Designing a minibinder against a DUF2528 family protein

The target is a DUF2528 family protein from Elizabethkingia, possibly just one domain of it. The site on it combines a helical face, neighboring strands and loops, and mixes aromatic and charged side chains.

Target sequence: MKKYTITWDAFYNCVFIVDESKFTEDDAKTFLEFYSWDYDEEGNLRLEALKKMAIKCFYLSQEWNVEGIMEKIDNLFECYIPIDGTRGVTLIDIDNFSFDSEDYEGEIEDYE

Starting binder, 72 residues: PEYVTVDEADELVDEVGKEQKKYSSQYVDRAREIIKRFLKELLKQVPLSKEDALEFIYRMFNKNLKKIAAQN

Predicted structure:
């Protein structure tokens, strides 16, 4: 098993545990070819695929914990890597974009 | 429903950034760039309405400004 930590801009971590016998380089490449994404074709394909999946996880983390993300990712996205361990990828931790105890406030005003 | 483009999302980020008066312009500028880069990648996979994009942008500013200020 290998631990992949995806970090967005030095602040936000998304952590996967990967069974590389189940989640192969061919699986990763198939996922990466589904969309017009920029990825390092000569790099670690599993890492590149997990980077793309982490984007979805970070978005869902605003409302859902790890267990909720596992459930909602299937409902919201047509192309995804299962993150419940069934295909060798398990989401175990994420720094969420979710609600803090502090309320946030914002106003949008027209200029006159 | 209409989905925002990357250019429209960038404009929304700029507008919400102007509302962030609790933080210095340097912190707001950094948060703006982080959010724009994330939205650019997010919108490739997740279509968002204007309402959803605004809600996400507000949350991202709150989270990023707190983290940036805590580091500095």
């Amino acid at each position: 098993m290998k631990k992949y930590t995806i970090t967005w801009d030095a602040f936000y971590n998304c952590v996967f545990i990967v069974d590389e016998s189940k989640f192969t380089e061919d699986d990763a490449k198939t996922f990466l070819e589904f969309y017009s994404w920029d990825y390092d074709e000569e790099g670690n394909l599993r890492l590149e695929a997990l980077k793309k999946m982490a984007i979805k996880c970070f978005y869902l983390s605003q409302e859902w914990n790890v267990e909720g993300i596992m459930e909602k990712i299937d409902n919201l996205f047509e192309c995804y890597i299962p993150i419940d361990g069934t295909r060798g990828v398990t989401l175990i931790d994420i720094d969420n974009f979710s609600f803090d105890s502090e309320d946030y406030e914002g106003e949008i005003e027209d200029y006159e | 429903p209409e989905y925002v483009t990357v250019d429209e999302a960038d404009e929304l980020v700029d507008e919400v950034g102007k509302e962030q008066k609790k933080y210095s312009s340097q912190y707001v500028d950094r948060a703006r760039e982080i959010i724009k880069r994330f939205l650019k990648e997010l919108l490739k996979q997740v279509p968002l309405s204007k309402e959803d994009a605004l809600e996400f942008i507000y949350r991202m500013f709150n989270k990023n400004l707190k983290k940036i200020a805590a580091q500095n």

At the outset, the binder's second helix lies against target Trp8, Phe11 and Ile55, while its third meets target Tyr12, Gln62 and Phe97. All the structures and binding outcomes here come from computation, and none from measurement. Each design mutates the binder and is compared with the baseline, the best design so far.

1. Leu42Val and Asn64Thr together give a predicted gain. In the second helix, Val42 keeps target Ile55 but gives up target Tyr59. In the third, Thr64 preserves the hydrogen bond to target Tyr12 and adds contact with Phe11, plausibly through its methyl group. Either mutation could be responsible, and both enter the baseline.

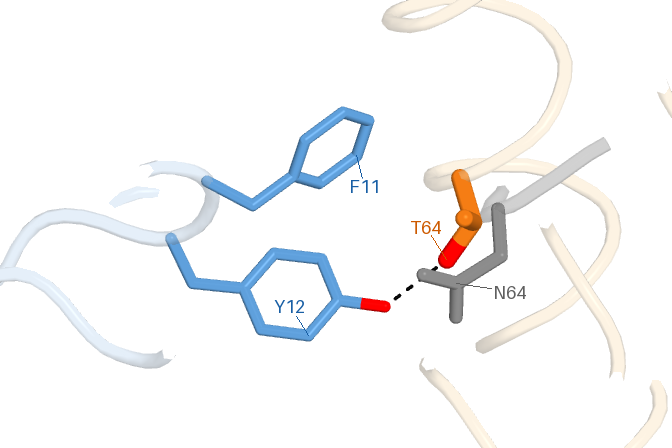
Asn64Thr beside target Phe11 and Tyr12, with the old side chain gray, the new one orange and target residues blue. Only one of the repeated predictions is pictured each time, with dashes for its possible hydrogen bonds; a bond that most other predictions lack is treated as absent in the text.

2. Phe38Ala with Leu48Ala brings a large predicted loss. In the baseline, Phe38 sits among target Trp8, Tyr12, Phe58 and Phe97, and the loop residue Leu48 rests on target Tyr59. No reliable complex emerges, probably because alanine leaves too much hydrophobic space unfilled.

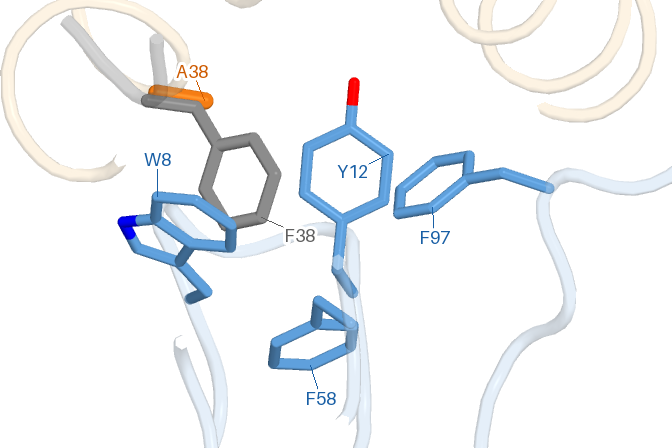
Phe38Ala with target Trp8, Tyr12, Phe58 and Phe97.

3. The design with Phe38Ile and Gln45Met is expected to be a weaker binder. Of the target aromatics around position 38, isoleucine reaches only Trp8. Met45 still lies against the target, but loses glutamine's hydrogen bonds to Lys56 and the Lys52 backbone. Either sacrifice could matter.

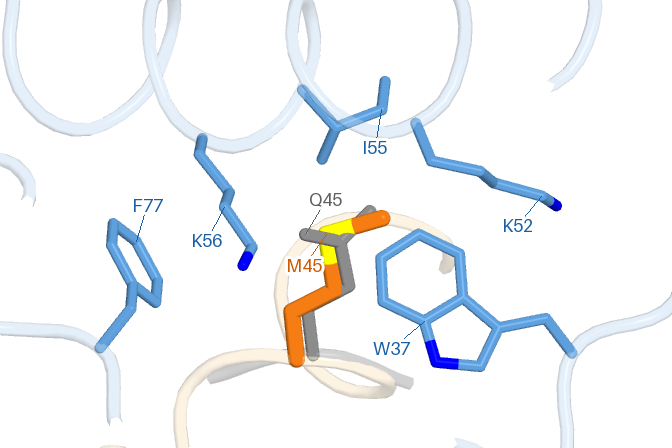
Gln45Met with target Trp37, Lys52, Ile55, Lys56 and Phe77.

4. Arg30Gln plus Val42Leu is predicted to be deleterious. Position 30, in the second helix, only grazes target Phe11 either way. The restored leucine regains target Tyr59, but binder Phe38 loses target Tyr12 and Phe97, so the extra bulk may shift the helix. We keep Arg30 and Val42.

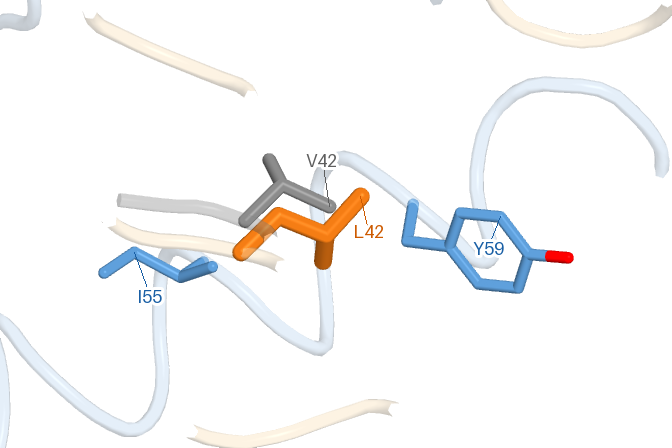
Val42Leu with target Ile55 and Tyr59.

5. Combining Glu41Val, Arg59Tyr, Met60Gln and Lys63Met is predicted to be severely damaging, and leaves the binder's placement uncertain. Baseline Glu41 only brushes the target, but the other three, all in the third helix, touch target Phe97. Arg59 also hydrogen-bonds to the backbone there and at target Gln62. Disrupting this cluster is a plausible cause.

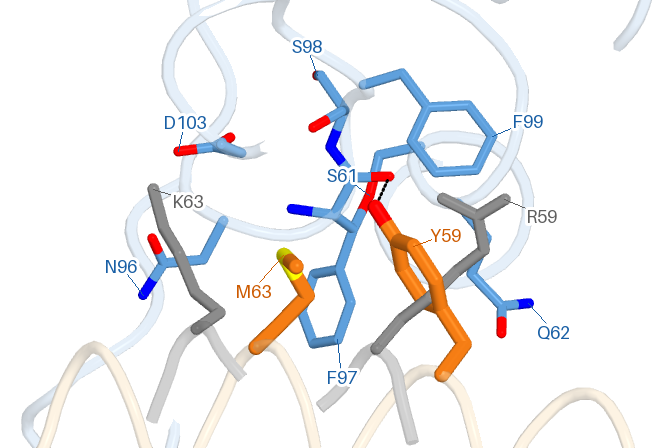
Arg59Tyr and Lys63Met near target Gln62, Asn96, Phe97, Phe99 and Asp103.

6. With Arg37Tyr and Asn62Ser, we get a predicted loss. In the second helix, Tyr37 leans on target Trp8 but forfeits arginine's salt bridge to Asp9. In the third, the shorter Ser62 loses target Phe99 and a hydrogen bond to Asp103. Added aromatic contact apparently fails to compensate.

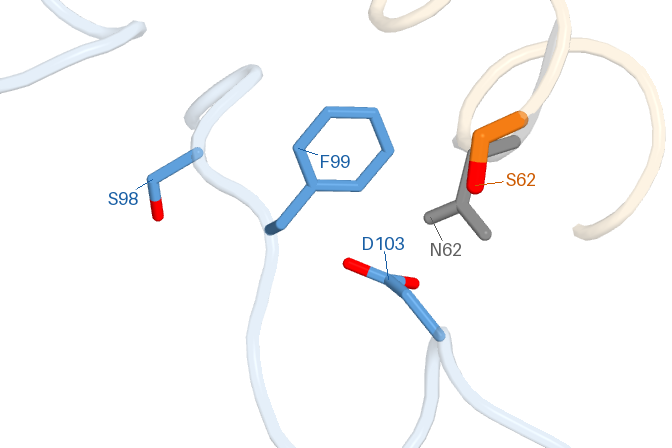
Asn62Ser with target Ser98, Phe99 and Asp103.

7. Arg59Lys and Asn62Asp are predicted to be deleterious as a pair. Lysine keeps the charge and the hydrogen bond to the target's Gln62 backbone, but loses the one to Phe97 and the contact with Phe99. Binder Asp62 no longer bonds to target Asp103, which its negative charge may repel.

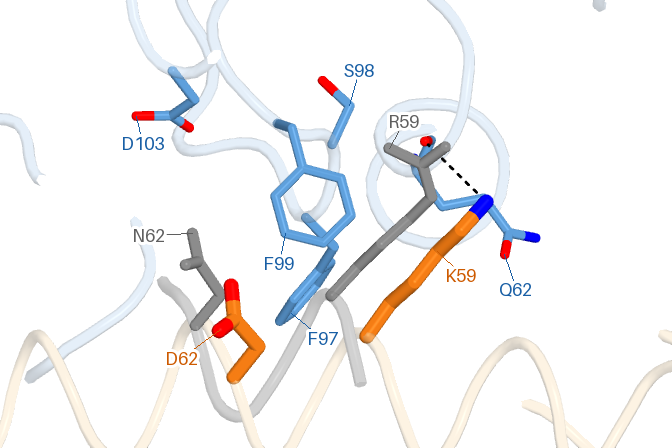
Arg59Lys and Asn62Asp with target Gln62, Phe97, Ser98, Phe99 and Asp103.

8. With Val46Gln and Phe56Leu, the design is expected to be a stronger binder. Gln46, in the loop, gives up target Phe77, keeps Tyr59 and adds a hydrogen bond to Lys56. Leu56, in the third helix, retains target Tyr59, Gln62 and Phe97, so a ring seems unnecessary. Binder Gln45 also gains a hydrogen bond to target Tyr80, and Val42 moves from target Ile55 to Tyr59. This becomes the baseline.

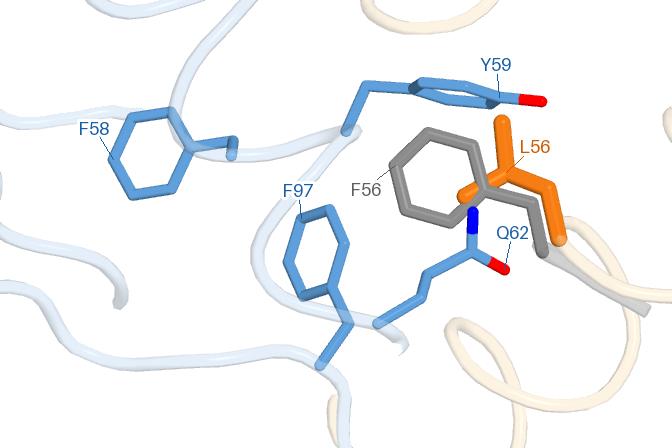
Phe56Leu with target Phe58, Tyr59, Gln62 and Phe97.

9. Gln45Met with Met60Phe produces a large predicted loss. Methionine cannot maintain the hydrogen bonds to target Tyr80 and the Lys52 backbone. Phe60 adds contact with target Tyr12, but binder Leu56 loses target Phe97, hinting that the ring crowds its neighbors.

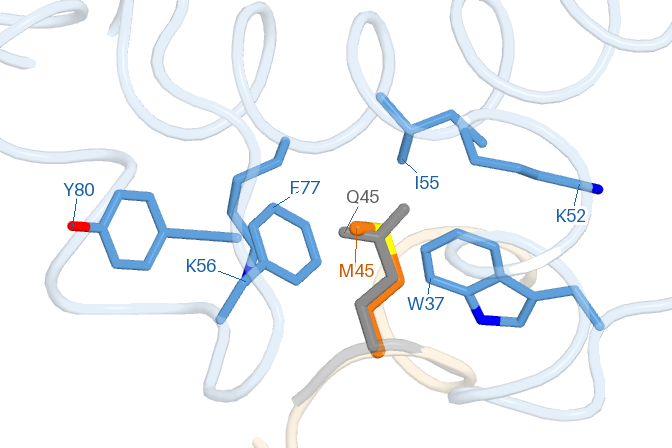
Gln45Met with target Trp37, Lys52, Ile55, Lys56, Phe77 and Tyr80.

10. The set Phe38Tyr, Gln46Lys, Met60Tyr and Lys63Asn is predicted to be highly damaging. There is no trustworthy complex to inspect, so we can only infer why. The tyrosines bring hydroxyls into hydrophobic surroundings near target Phe97, Lys46 puts positive charge by target Lys56, and Asn63 cannot keep lysine's salt bridge to target Asp100.

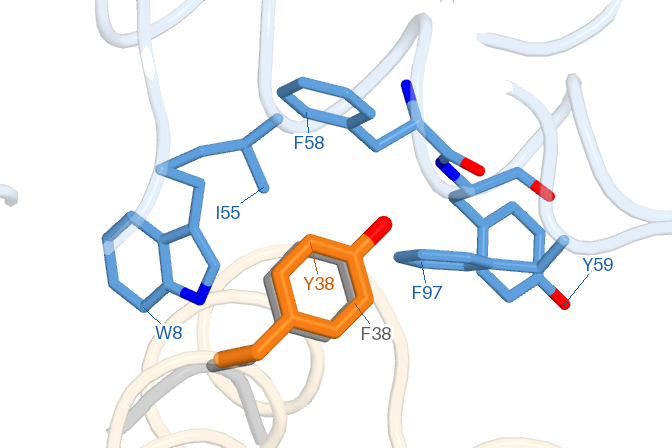
Phe38Tyr with target Trp8, Ile55, Phe58, Tyr59 and Phe97.

11. Ile34Tyr and Gln45Leu make what is expected to be a much weaker binder, with no convincing docked arrangement. Baseline Ile34, in the second helix, fits against target Asp9 and Phe11, where tyrosine may be too large. Leucine at 45 has no polar group for glutamine's hydrogen bonds.

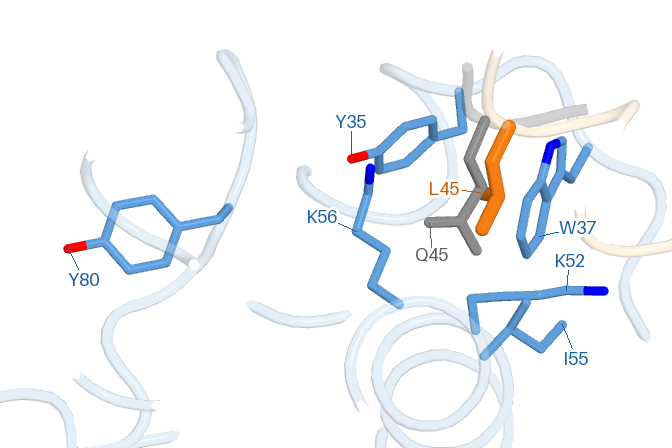
Gln45Leu with target Tyr35, Trp37, Lys52, Ile55, Lys56 and Tyr80.

12. For Phe38Ile, Gln45Glu, Leu48Phe and Arg59His, the predicted loss is large, and the binding geometry is unresolved. Glutamate has glutamine's shape but cannot donate a hydrogen bond to the target's Lys52 backbone. The other mutations alter residues touching the target's aromatic cluster, Tyr59 and Gln62, so we cannot single out a cause.

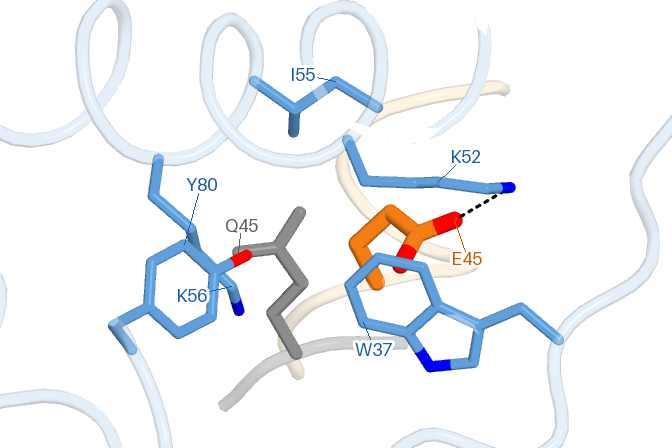
Gln45Glu with target Trp37, Lys52, Ile55, Lys56 and Tyr80.

13. Pro1Ser, Glu2Pro, Glu55Lys and Lys63Asn are together predicted to be beneficial. The first two positions make no lasting target contact. Lys55, in the third helix, only skims target Gln62, but removes a likely repulsion from target Glu63. Asn63 stays on target Phe97, gives up Tyr12, Ser98 and the Asp100 salt bridge, and hydrogen-bonds to the Asn96 backbone. Its presence here suggests it does not by itself explain design 10. All four carry forward.

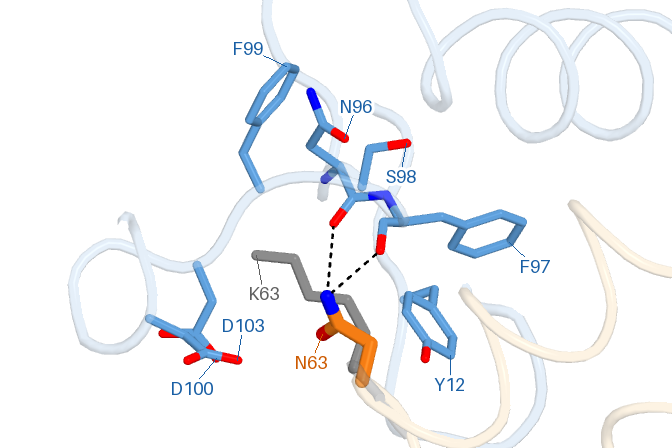
Lys63Asn with target Tyr12, Asn96, Phe97, Ser98, Phe99, Asp100 and Asp103.

14. Leu56Val, Arg59Gln, Asn63Asp and Lys67Glu, all in the third helix, are predicted to be strongly deleterious. Val56 falls short of target Gln62 and Phe97, Gln59 and Asp63 lose hydrogen bonds to target Gln62 and Asn96 respectively, and Glu67 loses target Tyr12. The added negative charge probably suits this acidic region poorly, despite a new salt bridge from binder Lys55 to target Glu63.

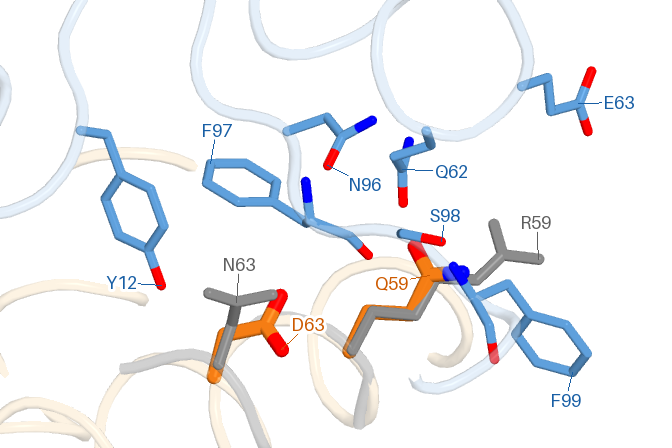
Arg59Gln and Asn63Asp near target Gln62, Glu63, Asn96 and Phe97.

15. Pairing Phe38Asn with Lys66Gly gives a large predicted loss and no dependable complex. A small polar residue replaces the ring in the target's hydrophobic cluster. Glycine removes the salt bridges to target Asp100 and Asp103, and may also loosen the third helix.

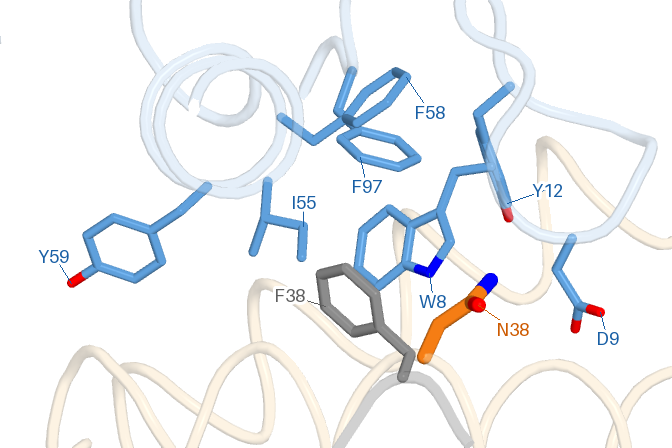
Phe38Asn among target Trp8, Tyr12, Ile55, Phe58, Tyr59 and Phe97.

16. The design carrying Gln45Asn and Ile68Leu is expected to be a far weaker binder. Leu68, in the third helix, still touches target Phe11. Asn45 keeps the hydrogen bond to target Tyr80 but loses Trp37, Ile55 and the Lys52 backbone, suggesting that an amide here also needs glutamine's length.

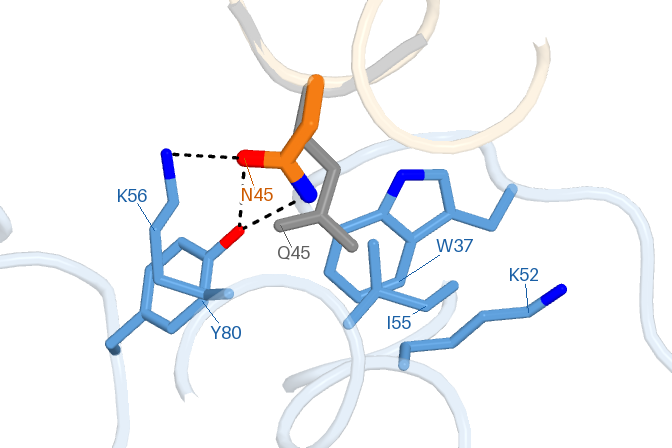
Gln45Asn with target Trp37, Lys52, Ile55, Lys56 and Tyr80.

The best overall is design 13, which carries Pro1Ser, Glu2Pro, Leu42Val, Val46Gln, Glu55Lys, Phe56Leu, Lys63Asn and Asn64Thr. Its interface is modelled with confidence, and it is expected to be a much stronger binder than the start.

Final sequence: SPYVTVDEADELVDEVGKEQKKYSSQYVDRAREIIKRFLKEVLKQQPLSKEDALKLIYRMFNNTLKKIAAQN

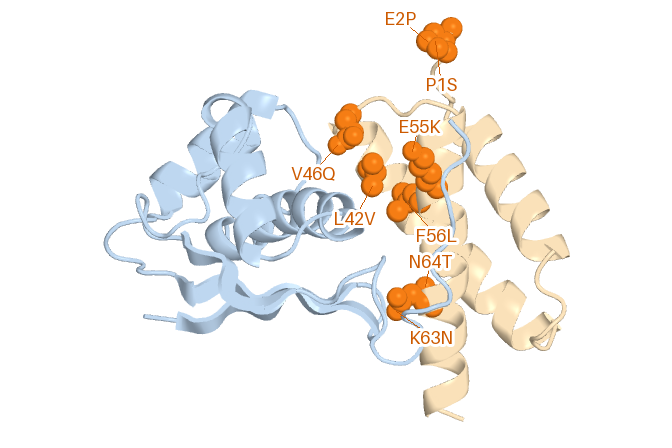
The whole final complex, with the target pale blue, the binder pale orange and side chains that differ from the start as orange spheres.

So what does this target want? Since mutations always come in groups, preferences at single positions are inferences. The predictions favor phenylalanine at binder position 38, among target Trp8, Ile55, Phe58, Tyr59 and Phe97, supported by aliphatic side chains at Ile34, Val42, Leu48, Leu56 and Met60. They favor glutamine at 45, which has both the reach and the hydrogen bonds for target Tyr80 and the Lys52 backbone.

Around that core, the predictions favor polar partners: binder Gln46 for target Lys56, Arg59 for Gln62, Asn63 for the Asn96 backbone and Thr64 for Tyr12. They also favor positive charge facing the target's acids, with binder Arg37 at Asp9 and Lys66 at Asp100 and Asp103. What they suggest avoiding is replacing binder Phe38, Gln45 or Arg59, even conservatively, putting aromatic rings at 34 or 60, and placing acidic residues on the third helix's binding face.